# Mutating a minibinder against a PadR family regulator

The target was a PadR family transcriptional regulator, or possibly one domain of it. Its binding site spanned helices, strands and loops, mixing aromatic side chains with charged ones.

Target sequence: MSQNKITSDLLRGHTDTMILRLLSEADRYGYEIVKMIAERSGGEYELKEATMYSSVRRLEAEGDIEWYWGDESQGGRRKYFRITEKGKATHASNKENWEYAKRVLENLL

Starting binder, 71 residues: GEEEAARRIRAFAENLESALKGLSFEEKLALAESRVRAYMERNGITEEQISEDKVRELMFDFLMEYDDLLQ

This is the structural model for those sequences.
Amino acid sequence: MSQNKITSDLLRGHTDTMILRLLSEADRYGYEIVKMIAERSGGEYELKEATMYSSVRRLEAEGDIEWYWGDESQGGRRKYFRITEKGKATHASNKENWEYAKRVLENLL
Amino acid sequence: GEEEAARRIRAFAENLESALKGLSFEEKLALAESRVRAYMERNGITEEQISEDKVRELMFDFLMEYDDLLQ
């Protein structure tokens, strides 16, 4: 049985921030974001595709990201996501809130 | 090669629009993968030409790009 597991419940509310972080580094297509999260977690966390989709839709609706058609030789064009100035502010705020939450929780766990 | 297989798979996936309407994103992805796998088998597109991982990537990206149109 798996003993150490990062559950979606444990990471609830952080998916948007992870996506915004990756997009602050470069414009990316959707599946690239899924793969990179698995890589950066050392394989310890795999973002489910449906969760990724939900987060992207929310970030888009709130004006935190936008998209454009990129050129792609793999049989079609790809939708690339780009962080907006509002999204950069959201990421910074979310990161600051996380740092605060970590400090508070260290005294309670 | 892989590029030709990917092009054929995307073209086939565009024909799944009516079958995909009304489903959740997770259901769309599962159905699209299932239908594409059957298409690949019927048309001799093999794992050596395009991996299962690449097929899932193509379907995910197809749905991300197409889902607004499938509302």

All structures and effects on binding described here were computed, not measured. Each mutant was built from, and compared with, the incumbent, the best design so far. Residues belong to the binder unless assigned to the target.

## E65→K/D67→A

The predicted outcome of E65→K/D67→A was essentially no change, so the starting design stayed. On helix 3, K65 lay against target W69 as glutamate had, while A67 still touched target Y53 but lost the hydrogen bond. Neither that bond nor the charge at 65 appeared decisive.

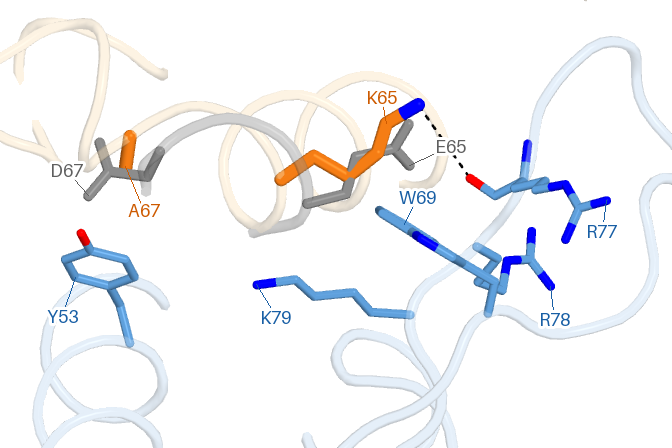
E65→K/D67→A, with old side chains gray, new ones orange, and target residues, including Y53 and W69, blue. Throughout, dashed lines are the polar contacts of just the one model drawn; the text follows the consensus of the predictions, so the two can differ.

## F60→M/M64→F/E65→Q

F60→M/M64→F/E65→Q yielded a binder predicted to grip more firmly, and it became the incumbent. Within helix 3, contact with target G30 and M52 passed from position 60 to the new ring at 64. Q65 added a hydrogen bond to the backbone of target R77, although D68 lost its salt bridges. No single mutation could be credited.

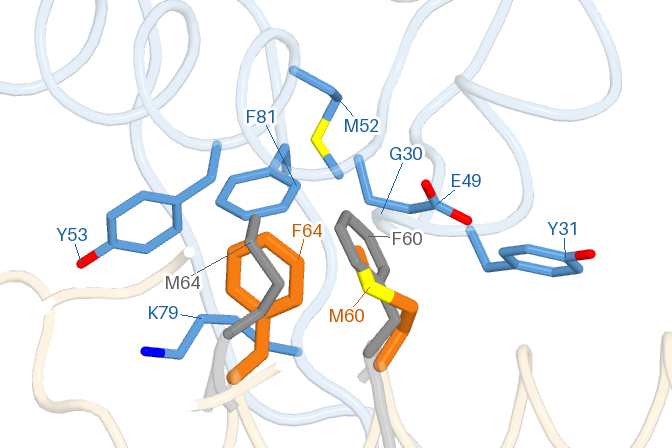
M64→F and F60→M beside target G30, Y31, M52, Y53 and F81.

## R7→K/F64→N

With R7→K/F64→N introduced, modelled binding weakened. Position 7, on helix 1, only grazed target Q74 either way. N64 lay against target Y53 and K79 but lost target G30, M52 and F81, suggesting that a small polar amide suited this largely hydrophobic patch poorly.

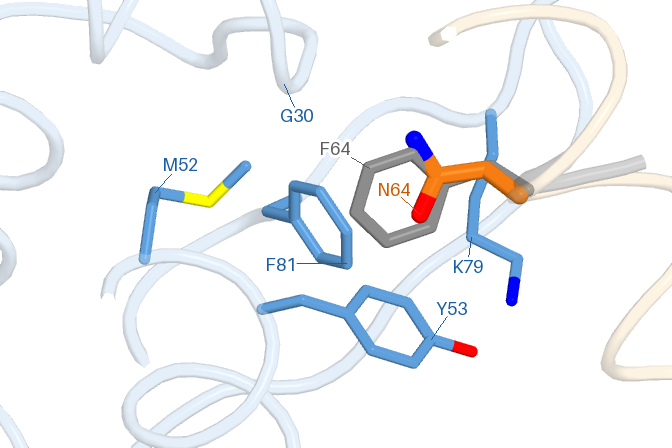
F64→N among target G30, M52, Y53, K79 and F81.

## R8→N/R56→Q

The R8→N/R56→Q mutant underperformed the incumbent in the predictions. Position 8, on helix 1, had no lasting target contact. On helix 3, Q56 still rested against target Y31, but the neutral amide could not keep arginine's salt bridge with target E49, the likely cause of the loss.

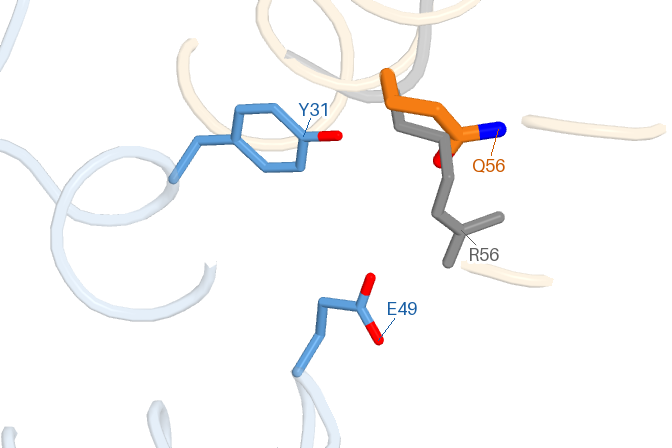
R56→Q beside target Y31 and E49.

## R56→Y/Q65→W

The computed result of R56→Y/Q65→W was a loss. The new rings retained contact with target Y31 and W69, respectively, but the salt bridge to target E49 and the hydrogen bond to target R77 disappeared. Gains elsewhere, including a bridge from D68 to target K79, apparently did not compensate.

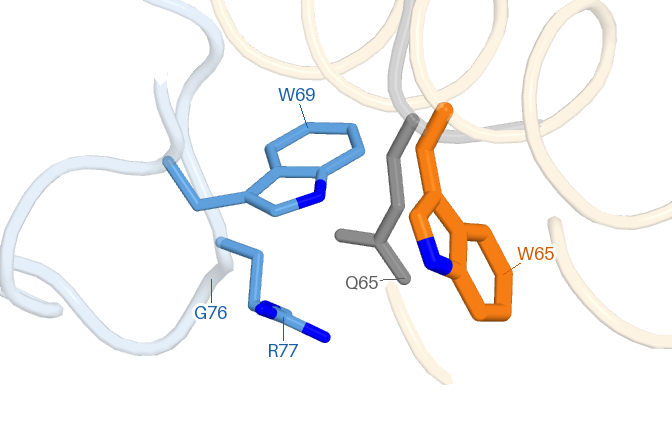
Q65→W beside target W69, G76 and R77.

## G22→D/M60→F

G22→D/M60→F gave a far weaker predicted grip. F60 regained target G30 and M52, so lost contacts did not explain the drop. The ring may have crowded F64, which touched the same residues, or replacing the flexible G22 may have strained a loop outside the interface.

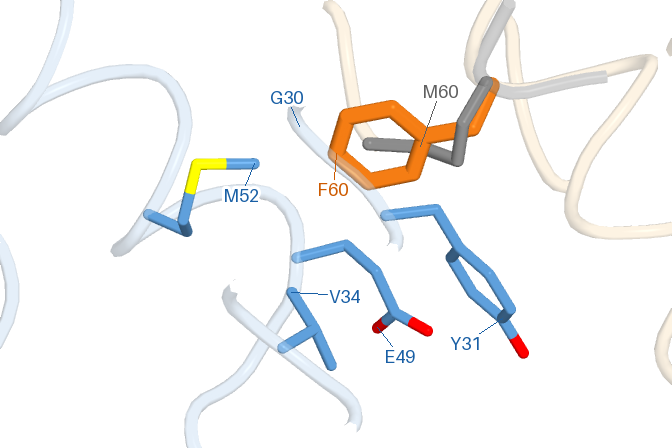
M60→F among target G30, Y31, E49 and M52.

## M60→V/F64→L

When M60→V/F64→L was introduced, predicted binding improved, and both mutations were kept. V60 held target Y31 and E49, while L64 held target Y53 and F81 but gave up target G30 and M52. On helix 1, R10 gained a hydrogen bond to the backbone of target R77. Compact valine perhaps did methionine's job with less flexibility to lose, though its effect was not isolated.

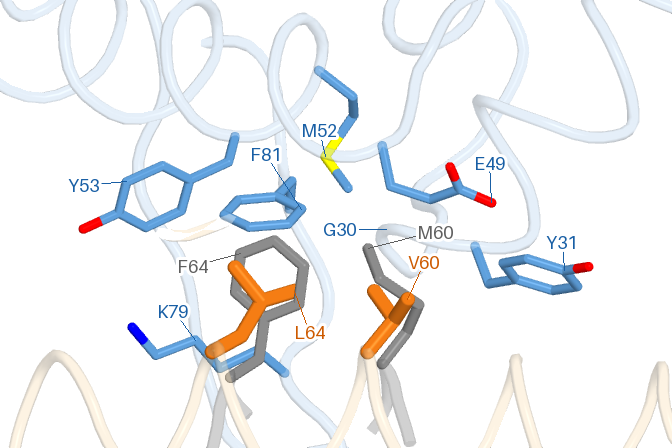
F64→L and M60→V beside target Y31, E49, Y53 and F81.

## E26→A/D67→E

E26→A/D67→E roughly matched the incumbent's computed binding and was not retained. Position 26, on helix 2, just brushed target A50 before and after. The longer E67 reproduced aspartate's packing and hydrogen bond with target Y53, adding nothing new.

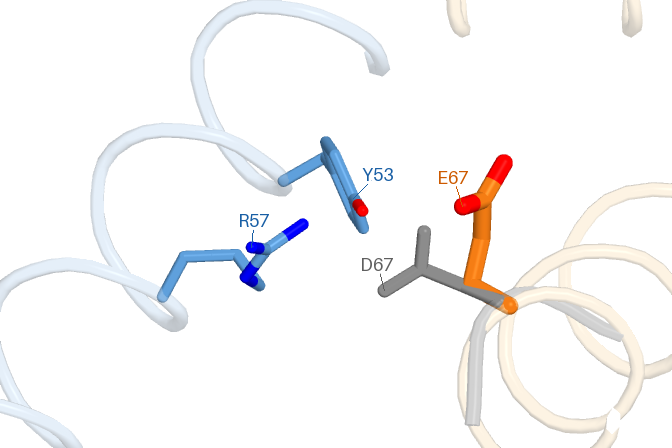
D67→E near target Y53 and R57.

## E14→Y/R56→Y/E57→L

The predicted effect of E14→Y/R56→Y/E57→L was a large loss. The mutant could not be placed reliably, leaving its contacts unknown. Previously, E14 on helix 1 had no stable contact, R56 had paired with target E49, and E57 had hydrogen-bonded to target Y29 and paired with target R78. Removing both helix 3 charges plausibly dismantled this polar network.

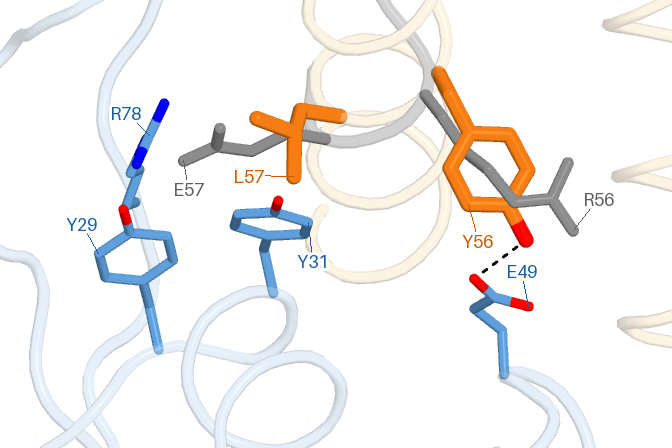
E57→L and R56→Y with target Y29, Y31, E49 and R78.

## V60→F/D67→E

V60→F/D67→E produced a binder expected to hold far less firmly. E67 preserved the contacts with target Y53. F60 reached target G30, V34 and M52, but D53 and R56 lost hold of target Y31. Since D67→E had been tolerated earlier, the bulky ring was the likelier cause, perhaps displacing its neighbours.

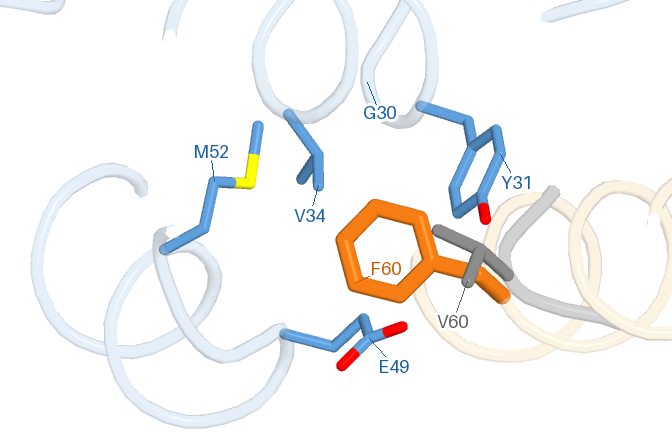
V60→F among target G30, Y31, V34, E49 and M52.

## F25→Y/D53→L

With F25→Y/D53→L in place, predicted binding fell sharply, and no trustworthy pose emerged. F25, on helix 2, had nestled against target E49, A50 and Y53, where an added hydroxyl might not fit. D53, on helix 3, had made a hydrogen bond to target Y31 and a salt bridge to target K35, both impossible for a leucine side chain. Either mutation could have been responsible.

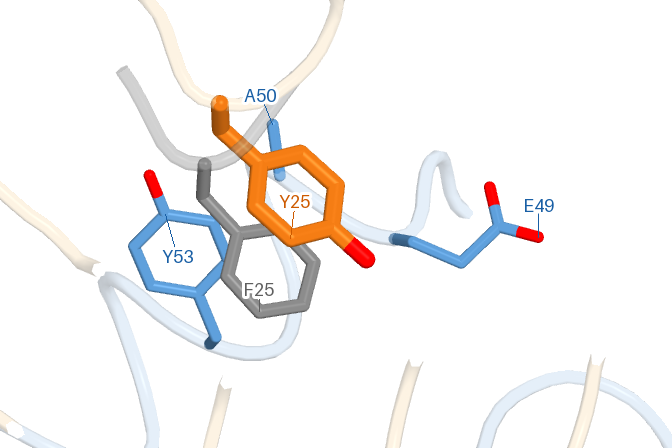
F25→Y with target E49, A50 and Y53.

## E26→K/V60→A/Q65→S

E26→K/V60→A/Q65→S trailed the incumbent by far in modelled binding. K26 remained peripheral, and S65 kept target W69 while bonding to the backbone of target K79. A60 scarcely reached target Y31 and E49, and D53 and R56 stopped packing against that tyrosine. Alanine was probably too small to support this region.

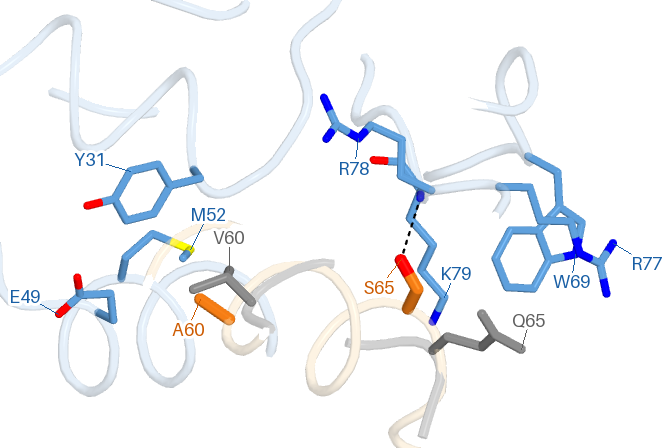
Q65→S and V60→A beside target Y31, E49, W69 and K79.

## K28→Q/D67→E

The computed outcome of K28→Q/D67→E was an improvement, making this mutant the incumbent. E67 kept target Y53 and now formed salt bridges with target R57 and K79, consistent with glutamate's longer reach. Those bridges had not appeared with D67→E before, so Q28 on helix 2 may have helped indirectly despite having no stable target contact.

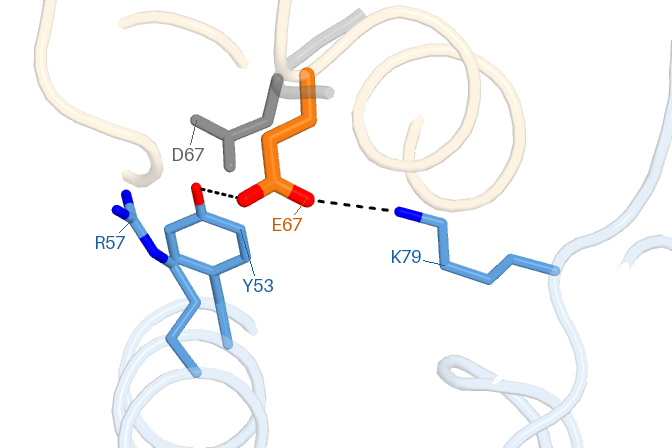
D67→E beside target Y53, R57 and K79.

## L29→P/E57→F

L29→P/E57→F gave a much looser predicted grip, with no dependable placement. L29 had leaned on target E49, and proline probably distorted helix 2. Phenylalanine at 57 could offer neither the hydrogen bond to target Y29 nor the salt bridge to target R78. The two effects could not be separated.

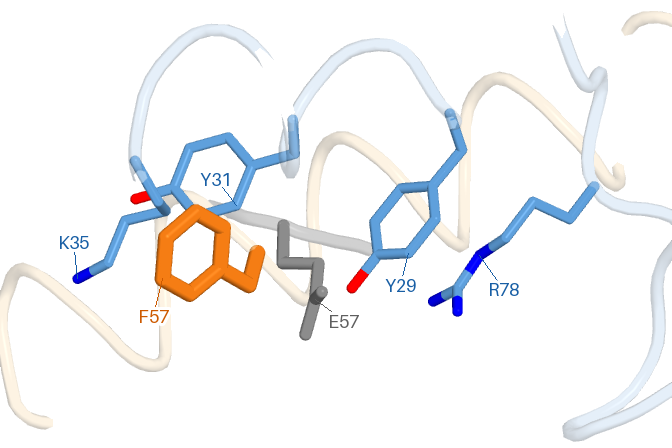
E57→F, overlaid on the incumbent's pose, with target Y29, Y31, K35 and R78.

## D61→E/Q65→S

After D61→E/Q65→S, predicted binding stayed about the same, and the incumbent stood. On helix 3, E61 traded a salt bridge with target R78 for hydrogen bonds to the backbone of target G30 and Y31, possibly an even exchange. S65 packed less widely than glutamine but preserved the contact with target W69 and the bond to target R77.

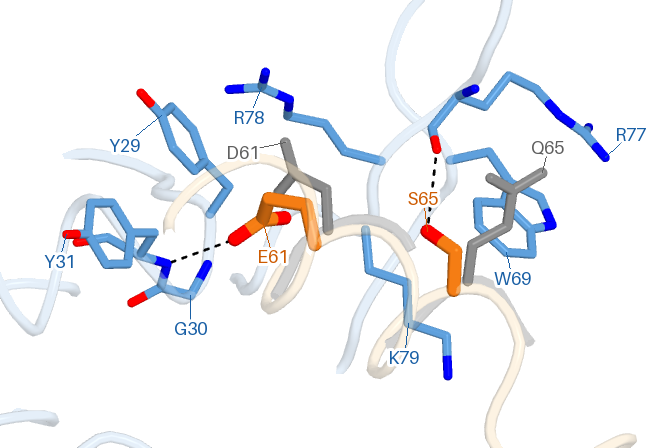
D61→E/Q65→S among target G30, Y31, W69, R77 and R78.

## E27→Q/L64→F

E27→Q/L64→F outperformed the incumbent in the predictions and replaced it. Position 27, on helix 2, stayed off the interface. F64 lost a backbone hydrogen bond to target K79 but extended its packing beyond target Y53 and F81 to target M52, V56 and K79. The ring probably filled this patch better than leucine.

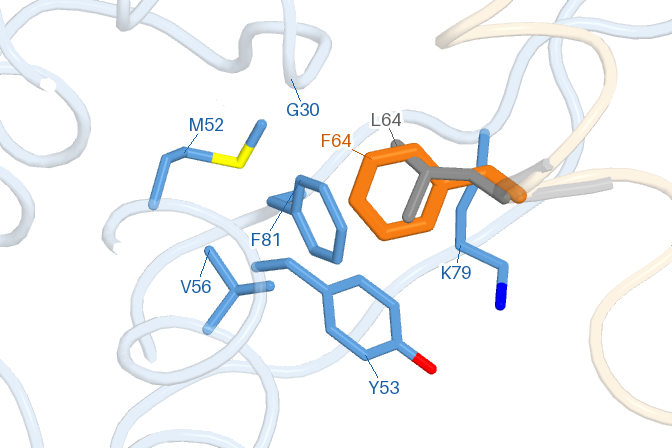
L64→F among target M52, Y53, V56, K79 and F81.

## S51→T/E57→Q/E67→D

The modelled result of S51→T/E57→Q/E67→D was a large loss. Loop position 51 had no lasting target contact. Q57 lost the hydrogen bond to target Y29, D67 bridged to target R57 instead of K79, and R7 and R10 lost contacts with the target's Q74–R77 loop. These conservative mutations may together have shifted the binder.

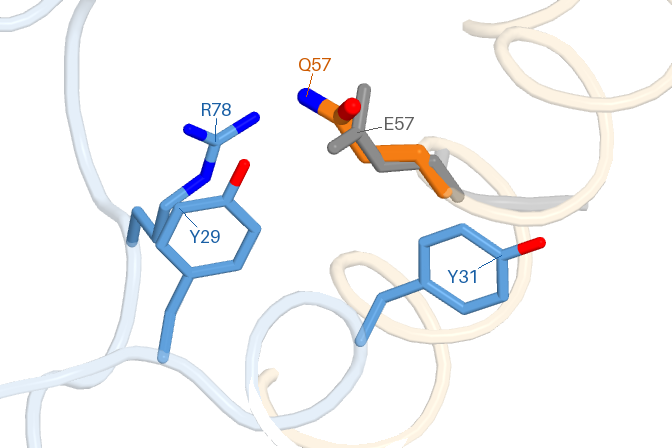
E57→Q beside target Y29, Y31 and R78.

## The final design

The best design was the E27→Q/L64→F mutant, predicted to bind far better than the start. Relative to that start, it carried E27→Q/K28→Q/F60→V/M64→F/E65→Q/D67→E.

Final sequence: GEEEAARRIRAFAENLESALKGLSFEQQLALAESRVRAYMERNGITEEQISEDKVRELMVDFLFQYEDLLQ

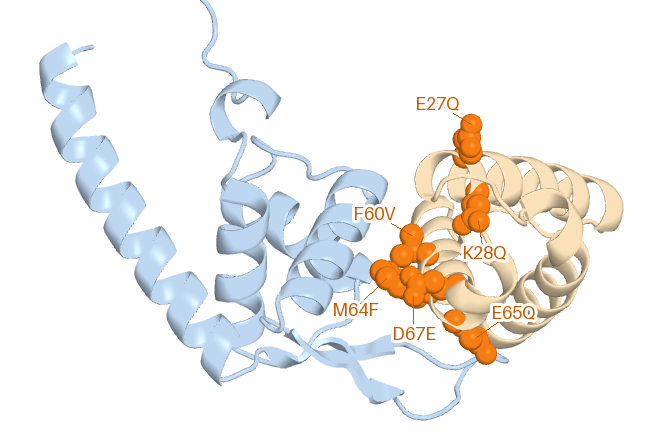
The final complex, with the target pale blue, the binder pale orange and mutated side chains as orange spheres.

## What this target wants

The predictions favored an interface carried by helix 3, supported by R10 on helix 1 and F25 and L29 on helix 2. At its centre, they preferred compact valine at 60, against target Y31 and E49, paired with phenylalanine at 64, against target M52, Y53, V56 and F81.

Around that core, they favored complementary polar groups: D53 for target Y31 and K35, R56 for target E49, E57 for target Y29, and E67 for target Y53 and K79. Either acid appeared acceptable at 61, as did glutamine or serine at 65.

Because mutations always came in groups, the warnings are inferences. The predictions argued against alanine or phenylalanine at 60, a small polar residue at 64, proline within helix 2, and removing the charges at 53, 56 or 57.